Engineer: The starting design is a nanobody against a bacterial YCII-related domain-containing protein.

Target: MQFIVIGRDGTDEGAMARRQAVRDNHLALAQKLKAEGKMLYAAALLDEEERMVGSAMFMEFEDRAALDAWLDVEPYIIGDVWRDIEVTQCKIPSFIKP

Nanobody: DVQLVESGGGSVQAGGSLRLSCAASGRANSDYRSAWFRQAPGKEREFVVAISYDRGKPSYADSVKGRFTISVDNAKDTVYLQMNSLKPEDTAVYYCAALVQTPNRTRYKRYWGLGTQVTVSS

Predicted starting complex, target first:
Amino acid sequence: MQFIVIGRDGTDEGAMARRQAVRDNHLALAQKLKAEGKMLYAAALLDEEERMVGSAMFMEFEDRAALDAWLDVEPYIIGDVWRDIEVTQCKIPSFIKP
Amino acid sequence: DVQLVESGGGSVQAGGSLRLSCAASGRANSDYRSAWFRQAPGKEREFVVAISYDRGKPSYADSVKGRFTISVDNAKDTVYLQMNSLKPEDTAVYYCAALVQTPNRTRYKRYWGLGTQVTVSS
Repeated sequence: MQFIVIGRDGTDEGAMARRQAVRDNHLALAQKLKAEGKMLYAAALLDEEERMVGSAMFMEFEDRAALDAWLDVEPYIIGDVWRDIEVTQCKIPSFIKP
Repeated sequence: DVQLVESGGGSVQAGGSLRLSCAASGRANSDYRSAWFRQAPGKEREFVVAISYDRGKPSYADSVKGRFTISVDNAKDTVYLQMNSLKPEDTAVYYCAALVQTPNRTRYKRYWGLGTQVTVSS
């Protein structure tokens, strides 16, 4: 099953500091998930001043329960970086899929 | 709308124990992830522990692993944090947090309690 996951950072003054504090852990898990074929594509969301304000990811898991298990260990959730997470099931055309 | 209320904070000597409670109230929504965070004076809020709605394996910060235990009473919509072998470094305001899933399962939002003080004397 394929999903679009959009995590939006908090809008408070401390939001960037929280992202910075756990970014290395987030990227380490992302590299592992990519190697396992579970994270297909990812990008940081930027505001008009090119500051990071969120994340967008294309994910592939066996089922929704496997996605939820990922969210339980995601450093940007543990570290209170994403305060609003949107999950949409999707289908990526085979010729687009990386 | 979800409201989280912490209780059970207080003062204790080093090596002692405390049990914190977090009661959830408001609109019924049992599909959420519970967590505890803490903030010491002059420091940023830090993660302590999280557990999923389905009572999956808890995830603990390394600094509390083996000393703290999270548990859930779904019948009372209450989450507990048992804190054993307390150290002066554990002194902080402890916050309950929930990551609550919407009914259509398309979104998660973070909610916070007001916090409860824990003070550990040497």

How does it sit?

Analyst: Every structure and binding outcome here is a computed prediction, not a measurement. Numbering runs sequentially along each chain, without an antibody scheme.

The binder's CDR3 lies along the target strand from R83 to V87, with backbone hydrogen bonds from T106, Y108 and R110. Beside that strand is a helical face carrying the target's R64, D68, L71 and D72, which binder residues R33, R105 and Y108 reach. From the binder's framework, F37, F47 and W112 cover the target's I78 and D80.

Engineer: What happens with R107S in CDR3?

Analyst: It ranks worse, so the starting design remains the baseline. The arginine lies against the target's D84 and E86 and forms salt bridges with both. With serine, the complex cannot be placed reliably. A short, neutral side chain probably gives up useful attraction to this acidic stretch.

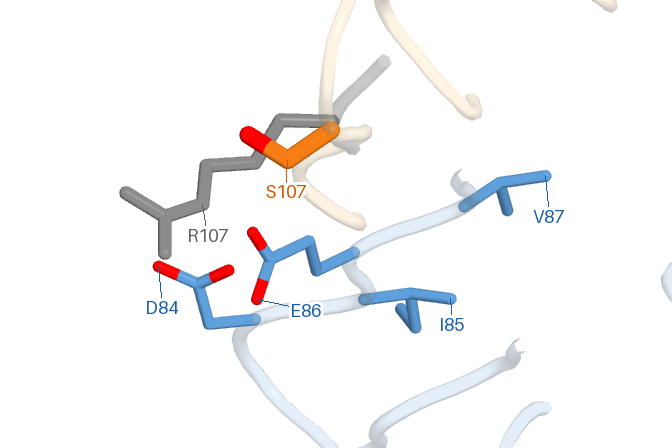
R107S near the target's D84 and E86, with the old side chain gray, the new one orange and target residues blue. The close-ups each come from a single predicted structure, whose polar contacts are dashed; a bond that most other predictions lack is treated as absent in the text.

Engineer: And R33D, in CDR1?

Analyst: The calculation strongly disfavors it. R33 makes salt bridges with the target's D68 and D72 and a hydrogen bond to the D68 backbone. The variant has no dependable pose, plausibly because aspartate brings negative charge to an already acidic helix.

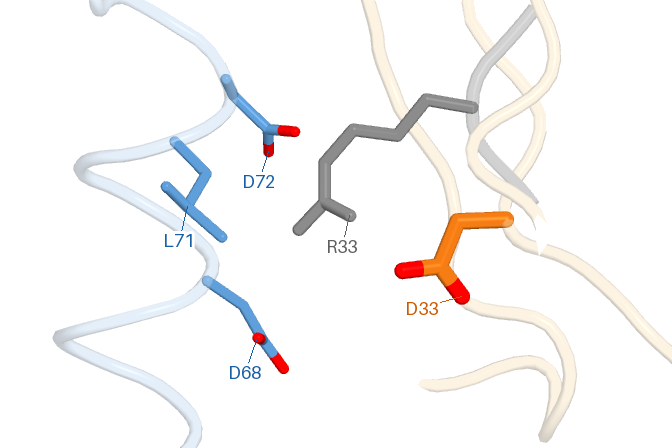
R33D beside the target's D68, L71 and D72.

Engineer: How does T106A in CDR3 fare?

Analyst: It is predicted to be harmless, but no better, and is not kept. The hydrogen bond to the target's V87 runs between backbones, so alanine makes it just as threonine does. The binder's R105 loses its salt bridge with D68 at no evident cost.

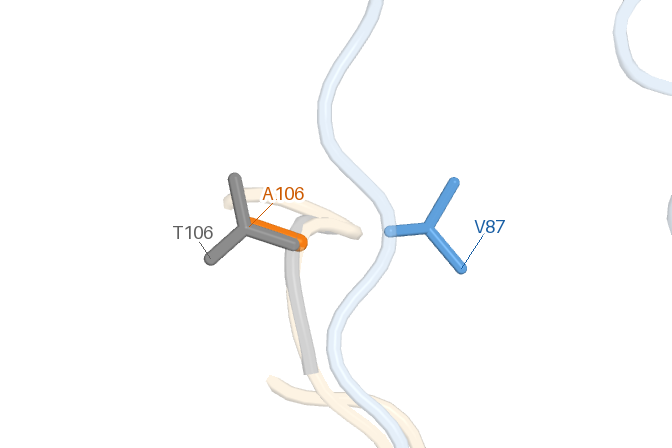
T106A next to the target's V87.

Engineer: What about K109R, further along that loop?

Analyst: The variant ranks about level with the baseline, which stays. Lysine rests against the target's D84, and arginine turns that into a salt bridge, while the binder's F37 loses contact with D80. An added salt bridge does not guarantee a predicted gain.

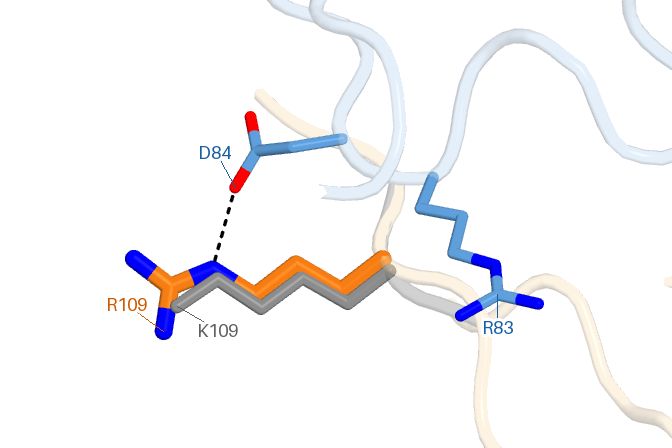
K109R with the target's R83 and D84.

Engineer: Suppose R33K is combined with L99W in CDR3?

Analyst: The pair is a predicted loss. In the baseline, R33 pairs with the acidic helix and L99 nestles against the target's I77 and I85. The variant finds no convincing placement. Lysine may not reproduce arginine's bonds, or tryptophan may be too bulky; the effects cannot be separated.

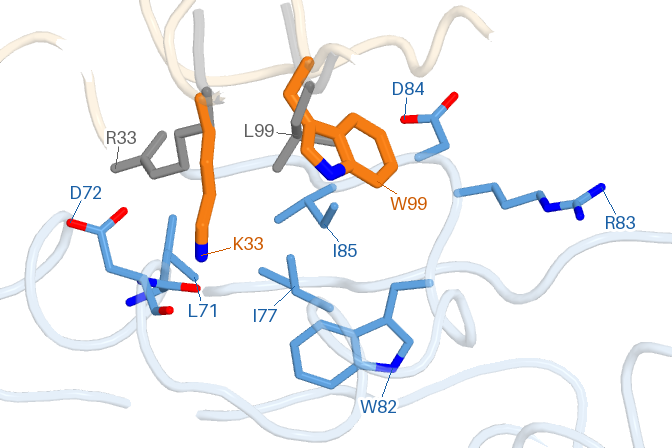
R33K and L99W, with the variant laid onto the earlier design's pose, near the target's D72, I77 and I85.

Engineer: And K109R together with R110Y?

Analyst: That is expected to be a weaker binder, and its pose is uncertain. In the baseline, K109 touches the target's D84, while R110 lies along R83, pairs with its backbone and hydrogen-bonds to the I77 backbone. Since K109R alone is neutral, tyrosine is the likelier cause, perhaps because it cannot mimic arginine's flexible reach.

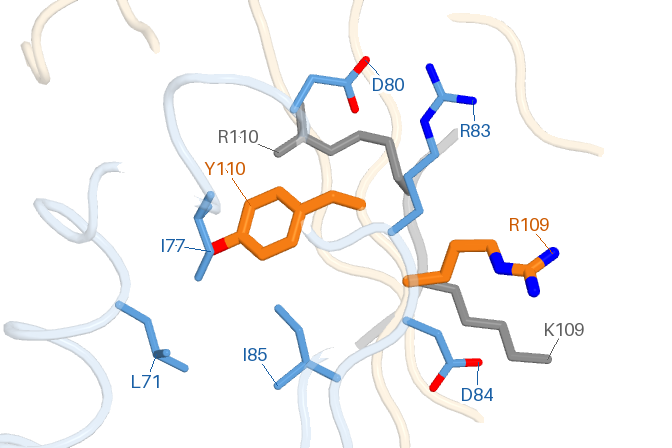
K109R and R110Y among the target's I77, D80, R83 and D84.

Engineer: What comes of R33M with S52A in CDR2?

Analyst: The calculation favors this variant, and it becomes the baseline. Methionine trades arginine's salt bridges for close contact with the target's D72 and I77. Alanine settles against D72, which serine only grazes. The binder's Y32 now touches L71 and hydrogen-bonds to D72 and the D68 backbone, although the F37 contact with I78, L99 with I77 and R107 with D84 loosen.

A closer fit to the helix may explain the gain, but neither edit can be credited alone. Position 33 evidently need not be positive.

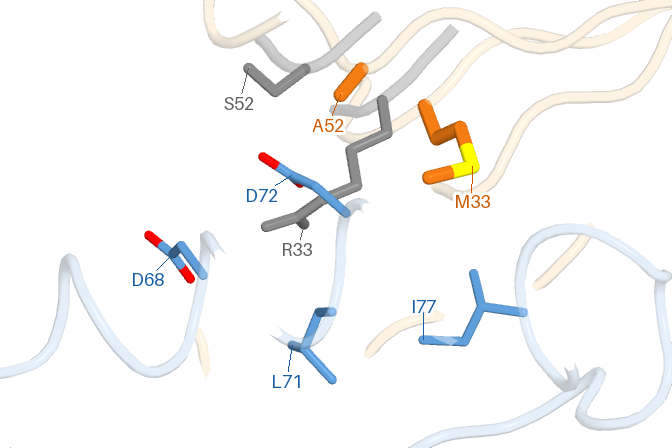
R33M and S52A facing the target's D68, L71, D72 and I77.

Engineer: From there, what do Y108W and K109T do in CDR3?

Analyst: They bring a large predicted loss. Y108 hydrogen-bonds to the target's R64, pairs with the I85 backbone and fits against L71, I85 and V87, while K109 touches D84. No reliable pose survives. Tryptophan could crowd the space between helix and strand, though losing the lysine may also matter.

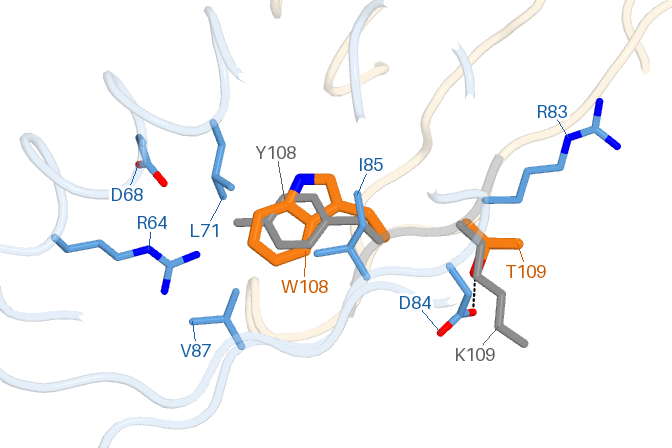
Y108W and K109T near the target's R64, L71, D84, I85 and V87.

Engineer: How about A52E in CDR2?

Analyst: It is predicted to be harmful. Glutamate still touches the target's D72, as alanine does, but now two negative charges sit close together. Repulsion is the likely explanation.

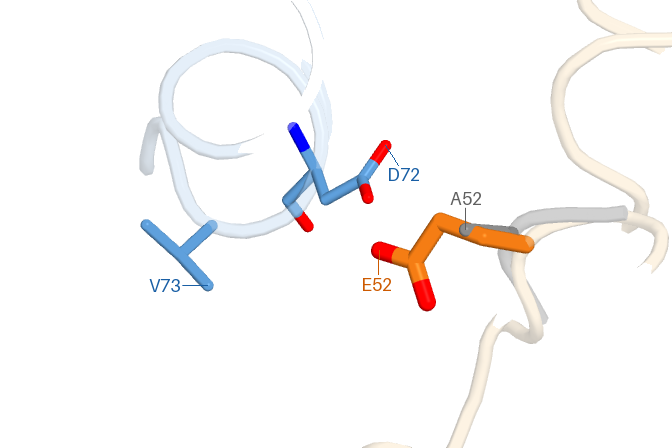
A52E beside the target's D72 and V73.

Engineer: What if L99D comes with R110K?

Analyst: The variant ranks far worse. In the baseline, L99 contacts the target's I85, and R110 holds a salt bridge with D80 along with its bonds to I77 and R83. With both replaced, the binding arrangement is unresolved, and this pair cannot tell us which edit is responsible.

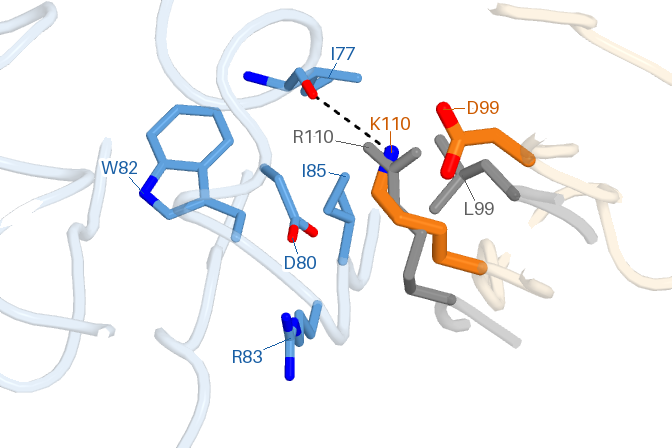
L99D and R110K with the target's I77, D80, R83 and I85.

Engineer: And L99D by itself?

Analyst: It too is strongly disfavored, again without a trustworthy pose. Putting a carboxylate where leucine meets the target's nonpolar I85 probably strips it of water with nothing in return. This edit is enough for a large loss, which leaves the effect of R110K unknown.

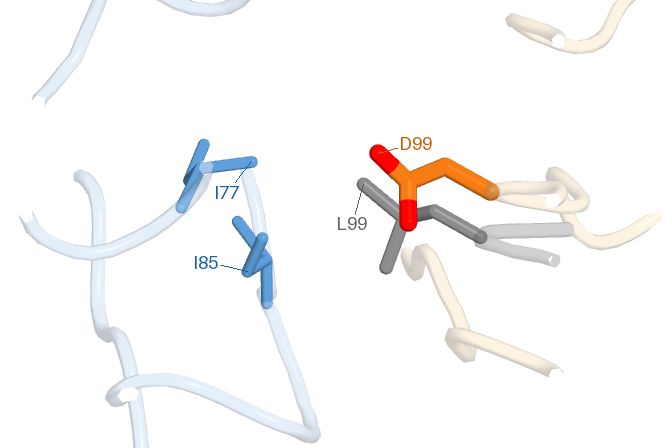
L99D near the target's I77 and I85.

Engineer: What does L99F do at the same position?

Analyst: It ranks worse than the baseline. Phenylalanine keeps leucine's contact with the target's I85 and extends to I77 and R83. The binder's Y108 gains a hydrogen bond to D68, while W112 loses touch with R83. The contacts offer no clear explanation, though the ring may nudge its neighbors out of place.

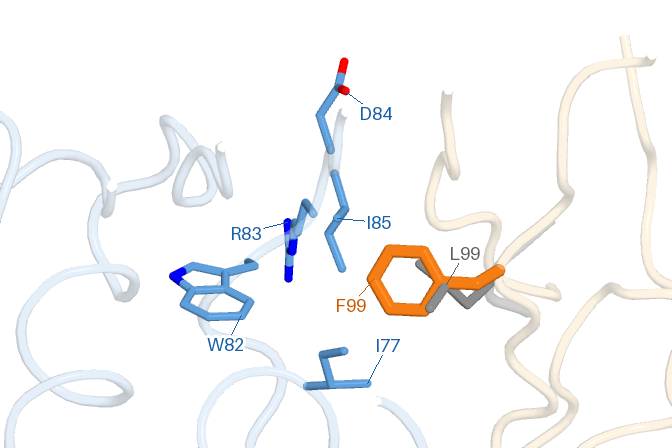
L99F among the target's I77, R83 and I85.

Engineer: How does Y108L compare?

Analyst: It is a large predicted gain and is carried forward as the baseline. Leucine keeps the backbone bond and side-chain contact with the target's I85, but gives up tyrosine's hold on R64, L71 and V87. The binder's Q101 now hydrogen-bonds to R64 and its R55 meets D68, while Y32 loses its bonds to D72 and the D68 backbone. My inference is that the smaller side chain lets the surrounding loops seat better.

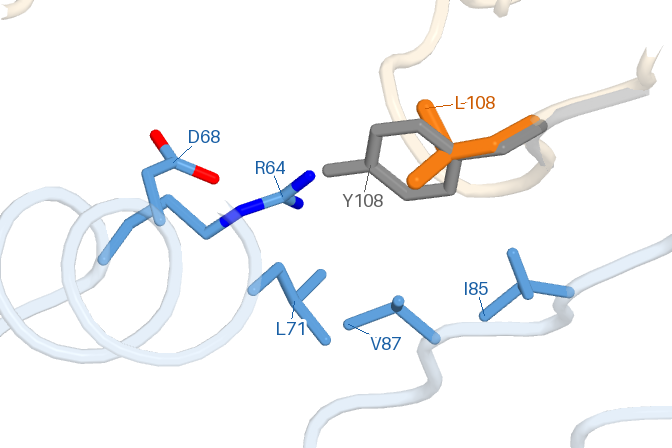
Y108L with the target's R64, D68, L71, I85 and V87.

Engineer: What about Y32F in CDR1 along with L108A?

Analyst: This variant is expected to bind more weakly. Phenylalanine stays against the target's D68 and L71 but lacks tyrosine's hydrogen bond to D68. Alanine keeps the backbone bond to I85 but loses the side-chain contact. The binder's R55 also leaves D68, and Q101 leaves R64. Either edit could account for the loss.

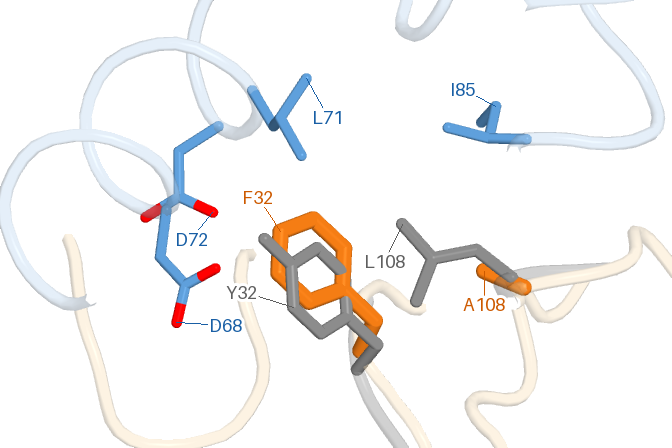
Y32F and L108A near the target's D68, L71, D72 and I85.

Engineer: And L108F alone?

Analyst: The calculation disfavors it by a wide margin. The ring reaches the target's L71 and V87 as well as I85, and the binder's Y32 regains its bond to the D68 backbone. However, Q101 loses R64, and R110 no longer lies against R83. As with tyrosine, an aromatic ring here seems to gain local contact at the expense of the wider fit.

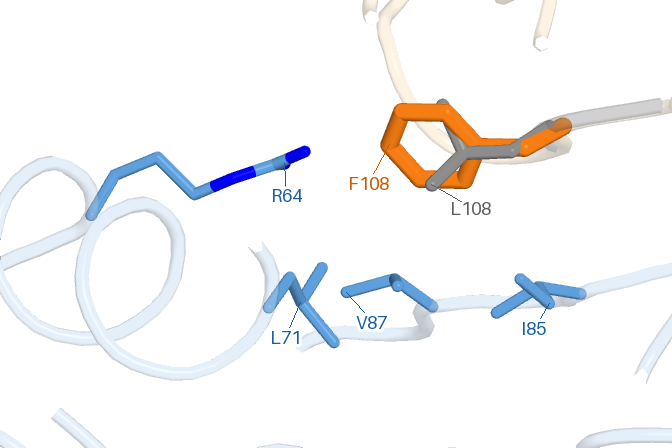
L108F beside the target's R64, L71, I85 and V87.

Engineer: What happens when Y32H accompanies L108Y?

Analyst: The pair ranks far worse. Histidine touches the target's D68 and hydrogen-bonds to D72, losing tyrosine's D68 bond and L71 contact. Y108 bonds to R64 and D68 and reaches L71 and V87 again, while the binder's R55 parts from D68 and Q101 from R64. Undoing Y108L could explain the loss by itself, so histidine's share is unclear.

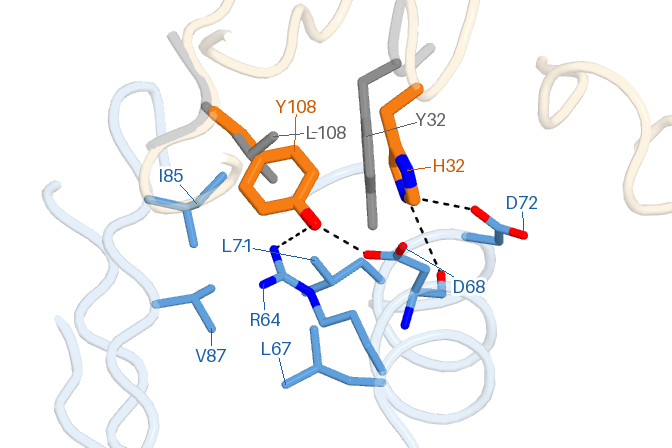
Y32H and L108Y with the target's R64, D68, L71, D72, I85 and V87.

Engineer: How does P58I in CDR2 turn out?

Analyst: It is predicted to be helpful and joins the baseline. Neither proline nor isoleucine makes lasting contact with the target, but the binder's neighboring K57 now reaches D72. Proline restricts the backbone, so replacing it may let the loop adjust, an indirect effect the contacts cannot confirm.

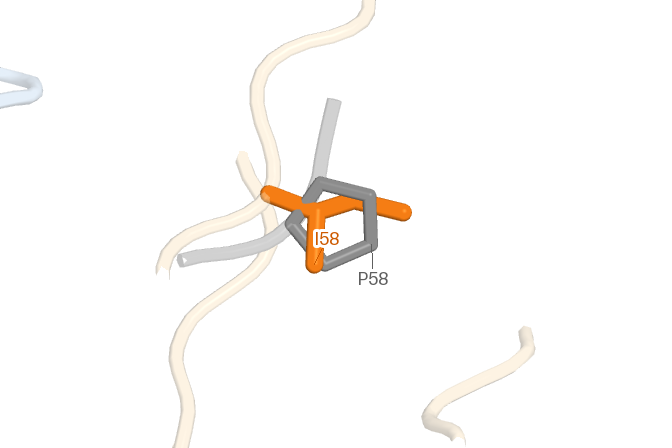
P58I, with no target residue close enough to be drawn.

Engineer: And R110I in CDR3?

Analyst: A much weaker binder is expected. Isoleucine preserves the backbone pairing and contact with the target's R83, but loses the salt bridge with D80 and the hydrogen bond to the I77 backbone. The binder's M33 also comes away from I77. Arginine's charged tip appears to matter here, beyond the strand pairing.

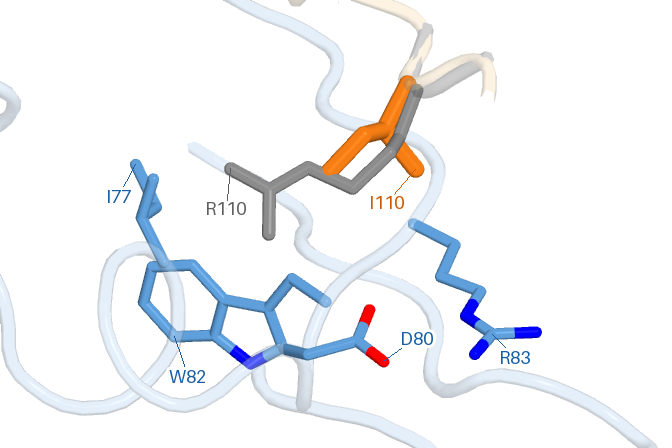
R110I near the target's I77, D80 and R83.

Engineer: What about R55Y in CDR2 with T106V?

Analyst: Together they are predicted to be very harmful. R55 lies against the target's D68 and D72, forming a salt bridge with D72. Tyrosine instead meets A65 and A69 and hydrogen-bonds to the A65 backbone. The binder's K57 loses D72, and its acidic D54 ends up near D68 and D72. Valine keeps threonine's backbone bond to V87, so losing the arginine is the likelier cause, though neither edit appears alone.

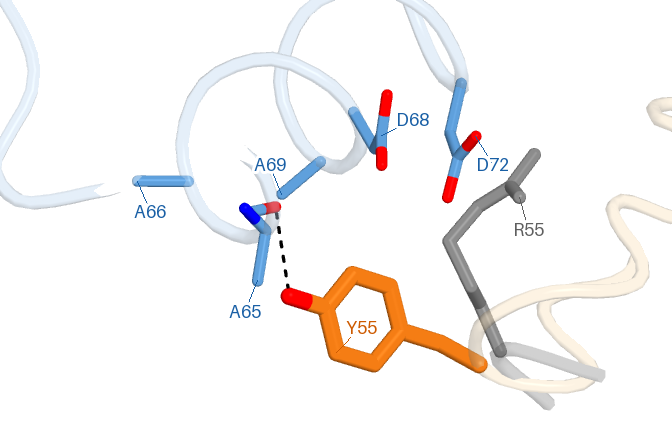
R55Y beside the target's A65, D68, A69 and D72.

Engineer: Which design comes out best overall?

Analyst: The one carrying R33M, S52A, P58I and Y108L. It ranks far better than the start, and its interface is predicted with confidence.

Final design: DVQLVESGGGSVQAGGSLRLSCAASGRANSDYMSAWFRQAPGKEREFVVAIAYDRGKISYADSVKGRFTISVDNAKDTVYLQMNSLKPEDTAVYYCAALVQTPNRTRLKRYWGLGTQVTVSS

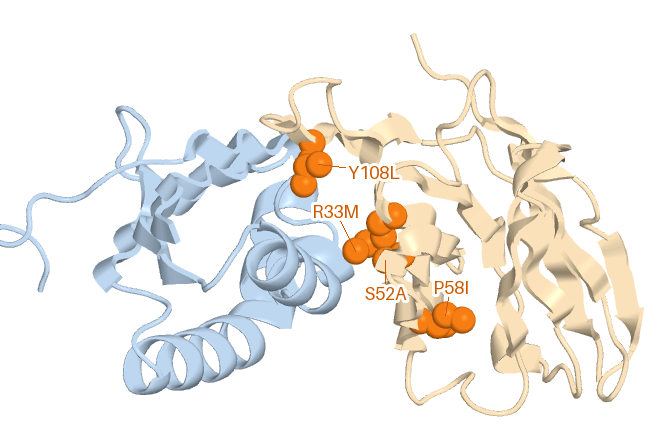
The whole final complex, with the target pale blue, the binder pale orange and side chains that differ from the start as orange spheres.

Engineer: So what does this target want from a binder?

Analyst: The predictions favor a CDR3 paired with the target's R83 to V87 strand through the backbones of binder positions 106, 108 and 110. Position 106 tolerates alanine, and 109 takes lysine or arginine. Arginine is preferred at 107, facing the target's D84, and at 110, reaching D80 and the I77 backbone. Around the target's I85, leucine is favored at binder positions 99 and 108: nonpolar and moderate in size.

Against the acidic helix, the favored binder combines Y32, M33 and a small A52 with positive R55, and has isoleucine in place of proline at 58. Its framework aromatics continue to cover the target's I78 and D80.

The calculations argue against acidic side chains at binder positions 33, 52 and 99, and against aromatic rings at 99 and 108, even when those rings touch more of the target.